User: The target is a polyketide cyclase: MRTVRETRRVGAPPSAVLDFLDPATVVDMEGTFAAIDTAETDGESRVTARGGGMEVVFAFIETAEGYEYDQLGGAGPFETMQSTLTVTPEDEGSRVTVESEVSLGLPVAAISDRVAAWKRRGEIKRLLRAIEESV
The starting binder is a nanobody: EVKLVESGGGLVQPGGSLRLSCAASGSISSIYAMGWYRQTPGKQRDLVADIIGDDYPSYGDSVKGRFTISRDNTKNTVYLQMNSLKPEDTAVYYCYGIFDKPKFYWGQGTQVTVSS
Where do they meet?

Advisor: The site comprises the target's helical I111, R114, V115, W118 and K119, loop residues P77, L104, L106, P107 and V108, and strand residue M54. Numbering is sequential along each chain, with no antibody scheme. All structures, and all verdicts on binding, are computed rather than measured.

User: Each step mutates the binder's running best. What does D55->L do?

Advisor: D55, in CDR2, only grazes target W118. The mutation is predicted to strengthen binding and is kept. Leucine rests against that tryptophan, whose broad ring probably suits a hydrophobic neighbour better than a charged one.

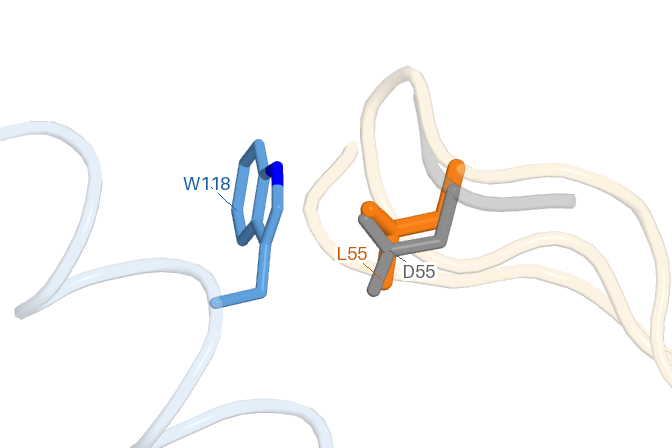
D55->L beside target W118, with the old side chain gray, the new one orange and target residues blue. Dashes in these pictures mark polar contacts in a single prediction; the text counts only contacts that most of the models share.

User: What about Y32->F, D50->W and D54->Y together?

Advisor: Y32, in CDR1, lies against target V115, W118 and K119. In CDR2, D50 forms a salt bridge with target R114, and D54 hydrogen-bonds to target W118. The trio is predicted to weaken binding greatly and is dropped. No reliable complex emerges. Losing the polar partners may matter, but no single mutation can be blamed.

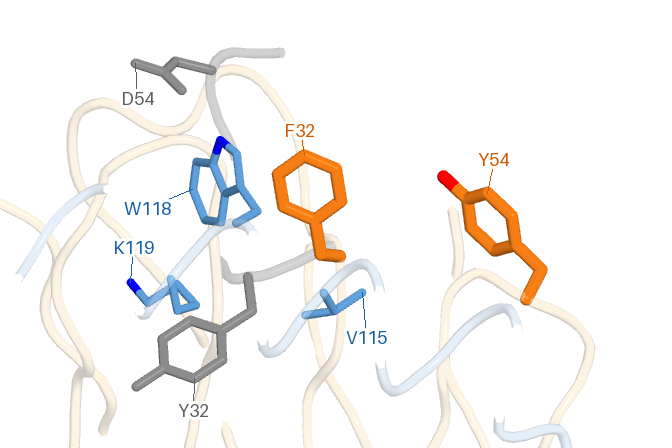
Y32->F and D54->Y with target V115, W118 and K119.

User: And P102->L?

Advisor: P102, in CDR3, lightly brushes target P77 and L106. Leucine is predicted to weaken binding sharply, so proline stays. The variant cannot be placed with confidence; proline's rigid backbone may be needed to shape the loop.

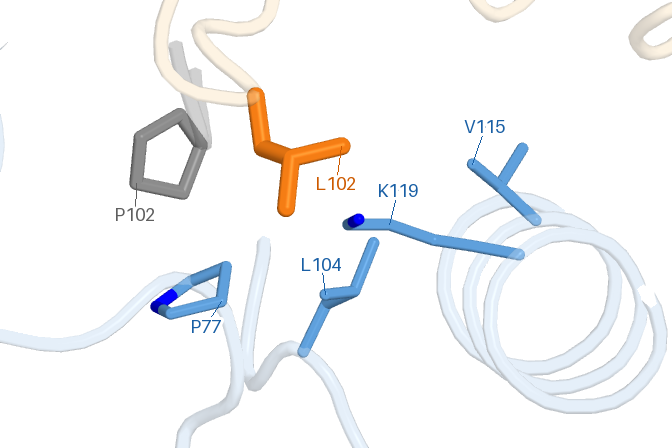
P102->L with target P77, L104, V115 and K119.

User: How does Y32->V fare?

Advisor: Y32 spans target V115, W118 and K119. Valine is predicted to weaken binding severely and is discarded. No dependable binding arrangement appears, perhaps because a short side chain cannot cover the stretch of helix that the ring does.

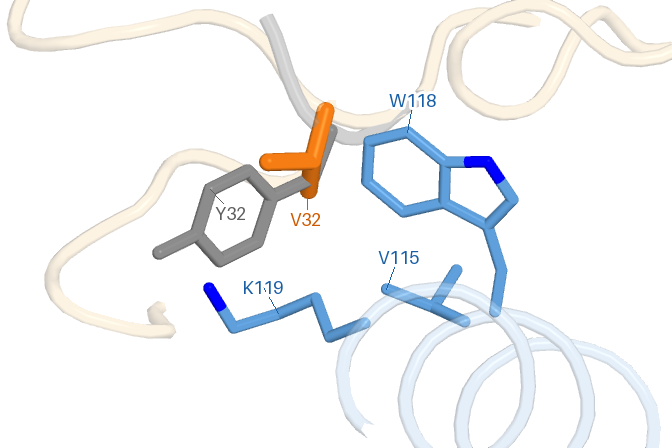
Y32->V with target V115, W118 and K119.

User: What happens with F104->L?

Advisor: The binder's F104, in CDR3, contacts target L106, P107, V108 and I111. The mutation is predicted to strengthen binding greatly and joins the running best. Leucine itself retains only target P107, but binder I98 and W106 gain target I111, and binder P102 gains target L104. The smaller side chain may let its neighbours settle closer.

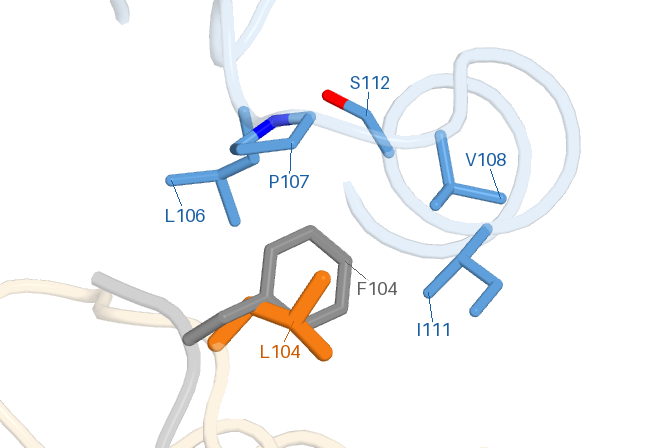
F104->L with target L106, P107, V108, I111 and S112.

User: And S58->N?

Advisor: S58, in CDR2, just skims target R114. Asparagine is predicted to leave binding essentially unchanged, so serine stays. It also only skims the arginine, suggesting a peripheral position. Binder L104 picks up target V108 and I111, without evident benefit.

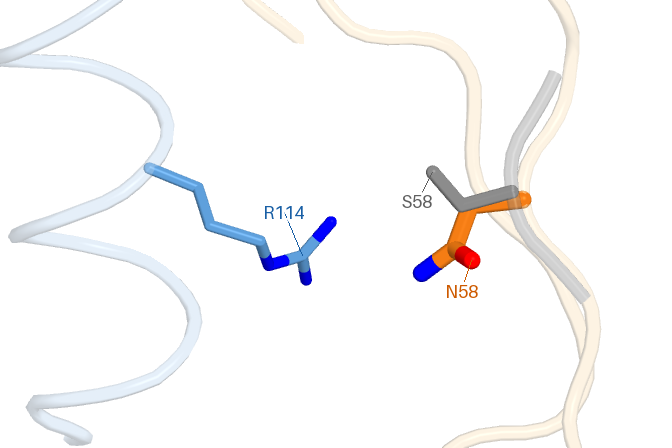
S58->N beside target R114.

User: What about combining Y32->V, G53->M and K103->I?

Advisor: Y32 covers target V115, W118 and K119, while G53 in CDR2 grazes target W118 and K103 in CDR3 grazes target L106. The set is predicted to weaken binding greatly and is dropped. Its placement is uncertain. Y32->V does similar damage alone, so little can be inferred about the other two.

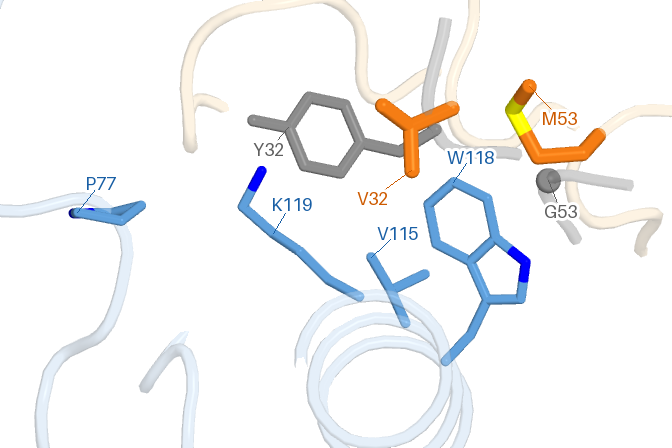
Y32->V and G53->M with target P77, V115, W118 and K119.

User: And Y32->R, G53->F and L104->Y?

Advisor: Y32 and G53 sit as before, and binder L104 touches target P107. These mutations are predicted to weaken binding severely, and none is kept. No trustworthy complex results. Losing the ring at 32 or adding bulk at 53 or 104 could each be responsible.

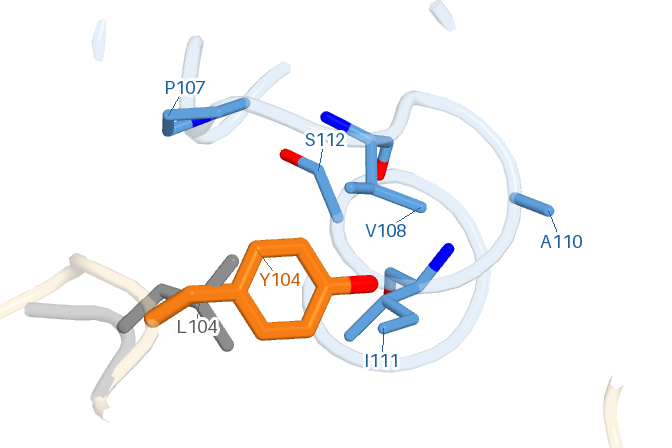
L104->Y, laid onto the earlier design's pose, with target P107, V108, A110, I111 and S112.

User: What do D50->E, Y96->L and D100->N do together?

Advisor: D50 pairs with target R114. In CDR3, Y96 touches target I111, and D100 has no lasting contact. Together they are predicted to strengthen binding, and all are carried forward.

E50 keeps the salt bridge and also lies along target I111 and R114. L96 still meets target I111, and N100 remains without a steady partner. Binder L104 and W106 gain target V108, while binder Y32, Y37 and I98 lose target W118, I111 and V115, respectively. Glutamate's extra reach may help, but the credit belongs to the set.

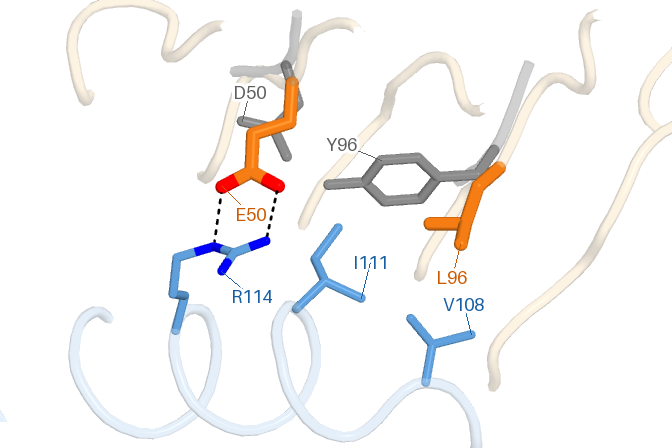
D50->E and Y96->L with target V108, I111 and R114.

User: How about I52->P?

Advisor: I52, in CDR2, nestles against target R114, V115 and W118. Proline is predicted to weaken binding greatly and is dropped. Of those partners it keeps only R114, though binder A33 gains target I111. Isoleucine's hydrophobic bulk probably fills a space that proline cannot.

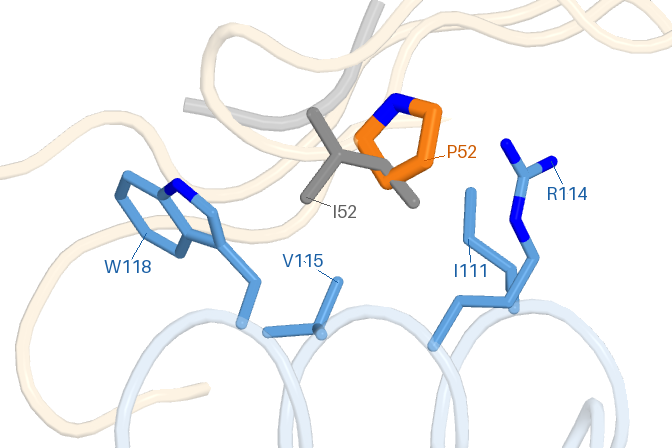
I52->P with target I111, R114, V115 and W118.

User: And L96->W?

Advisor: L96 sits against target I111. The mutation is predicted to weaken binding, so leucine remains. Tryptophan still touches that residue, and binder Y32, Y37 and I98 recover the contacts they recently lost. However, binder I98 loses target I111, P102 loses target L106, and binder W106 loses target V108. The large ring may push CDR3 off the target's loop.

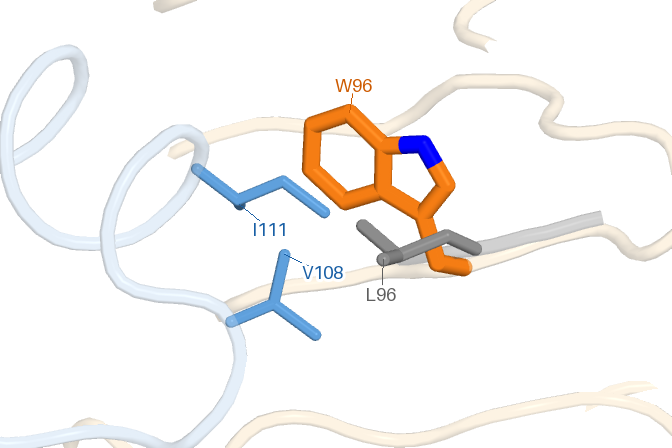
L96->W with target V108 and I111.

User: What does L104->H do?

Advisor: In the running best, binder L104 touches target L106, P107 and V108. Histidine is predicted to weaken binding and is not kept. It holds the latter two, but both it and binder P102 lose target L106, while binder L96 gains target V108. A polar ring probably suits this greasy patch less well.

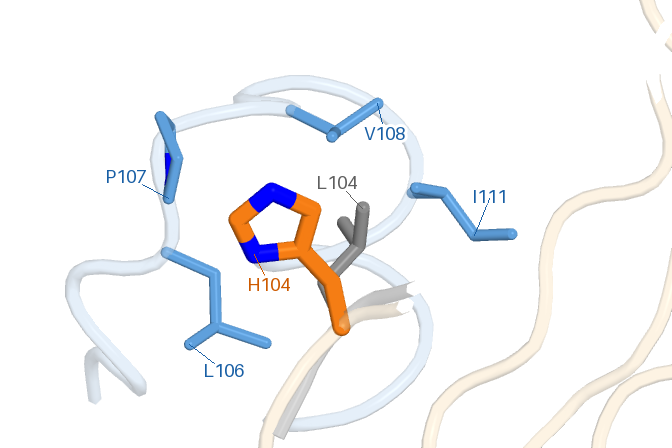
L104->H with target L106, P107, V108 and I111.

User: And I52->T?

Advisor: I52 contacts target R114, V115 and W118. Threonine is predicted to weaken binding sharply, so isoleucine stays. It merely brushes target W118, which binder L55 also loses; binder D54 leans on that ring and A33 reaches target I111. As with proline, too little hydrophobic bulk is the likely problem.

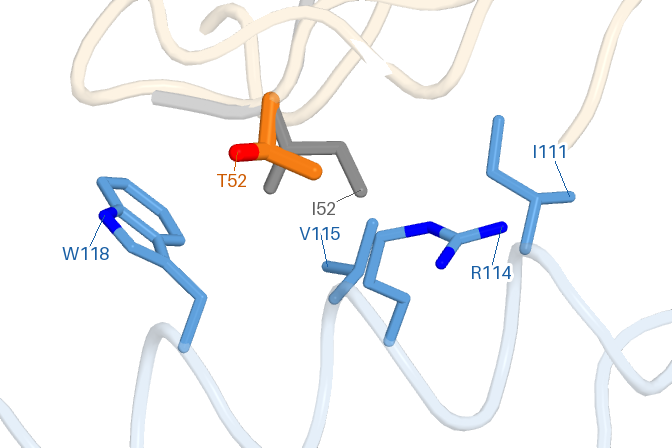
I52->T with target I111, R114, V115 and W118.

User: What about A33->P?

Advisor: A33, in CDR1, makes faint contact with target I111 and V115. The mutation is predicted to weaken binding greatly and is discarded. Proline touches both more fully, so the contacts do not explain the outcome. It may strain the backbone beside Y32.

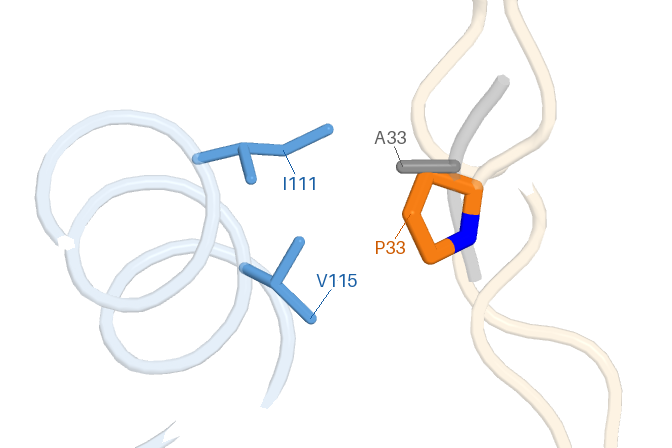
A33->P with target I111 and V115.

User: And E50->D, L55->D and L104->F together?

Advisor: E50 touches target I111 and pairs with R114, L55 rests on target W118, and binder L104 meets target L106, P107 and V108. Restoring the starting residues is predicted to weaken binding greatly, so the running best stands.

D50 keeps the salt bridge and target I111, D55 has no steady partner, and F104 holds only target P107. Binder Y32 and Y56 gain target W118, but D54 loses its hydrogen bond there. This fits the earlier gains from leucine at 55 and 104, without isolating position 50.

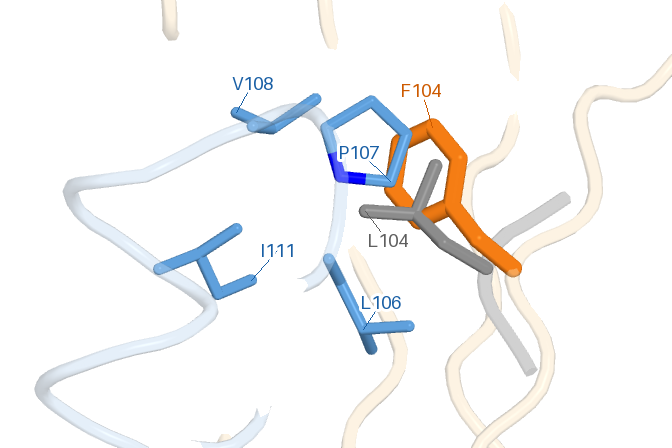
L104->F with target L106, P107, V108 and I111.

User: How does L104->R fare?

Advisor: Binder L104 lies against target L106, P107 and V108. Arginine is predicted to weaken binding severely and is dropped. It retains only P107, though binder L96 gains target V108. A long, charged side chain is probably ill suited to this nonpolar surface.

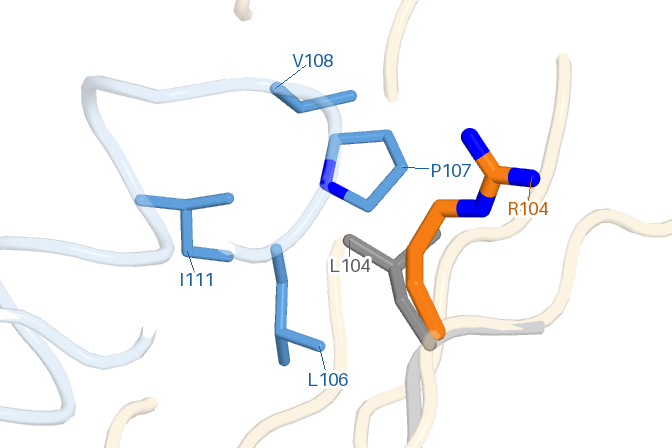
L104->R with target L106, P107, V108 and I111.

User: Which design is best overall?

Advisor: The one carrying D50->E, D55->L, Y96->L, D100->N and F104->L. It has a confidently modelled interface and is predicted to bind far more strongly than the start.
Its sequence is: EVKLVESGGGLVQPGGSLRLSCAASGSISSIYAMGWYRQTPGKQRDLVAEIIGDLYPSYGDSVKGRFTISRDNTKNTVYLQMNSLKPEDTAVYYCLGIFNKPKLYWGQGTQVTVSS

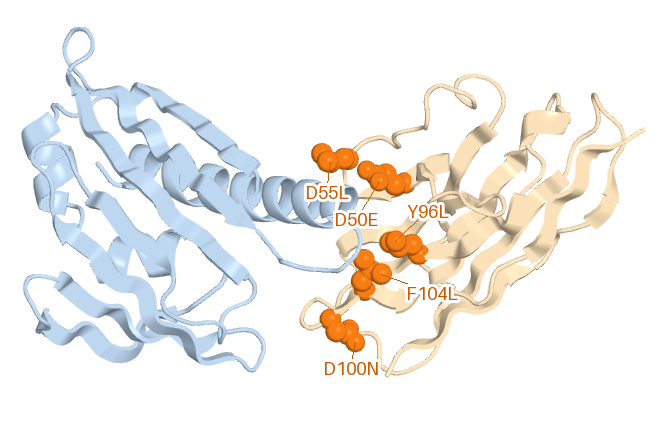
The final complex, with the target pale blue, the binder pale orange and side chains that differ from the start as orange spheres.

User: What does this target want from a binder?

Advisor: Along the target's helix, the predictions favor binder Y32 over V115 and K119, a bulky hydrophobic I52 against R114, V115 and W118, and leucine at 55 against W118. The favored design also has an acid at 50 paired with target R114 and a hydrogen bond from D54 to target W118, though neither is tested alone.

Around the target's loop and I111, they favor medium aliphatic side chains, with leucine at binder positions 96 and 104 alongside I98, and a proline at 102.

They argue against valine at binder position 32, proline at 33, smaller residues at 52, tryptophan at 96, leucine at 102, and aromatic or charged residues at 104. How well neighbouring side chains fit together appears to matter more than how much any one of them touches.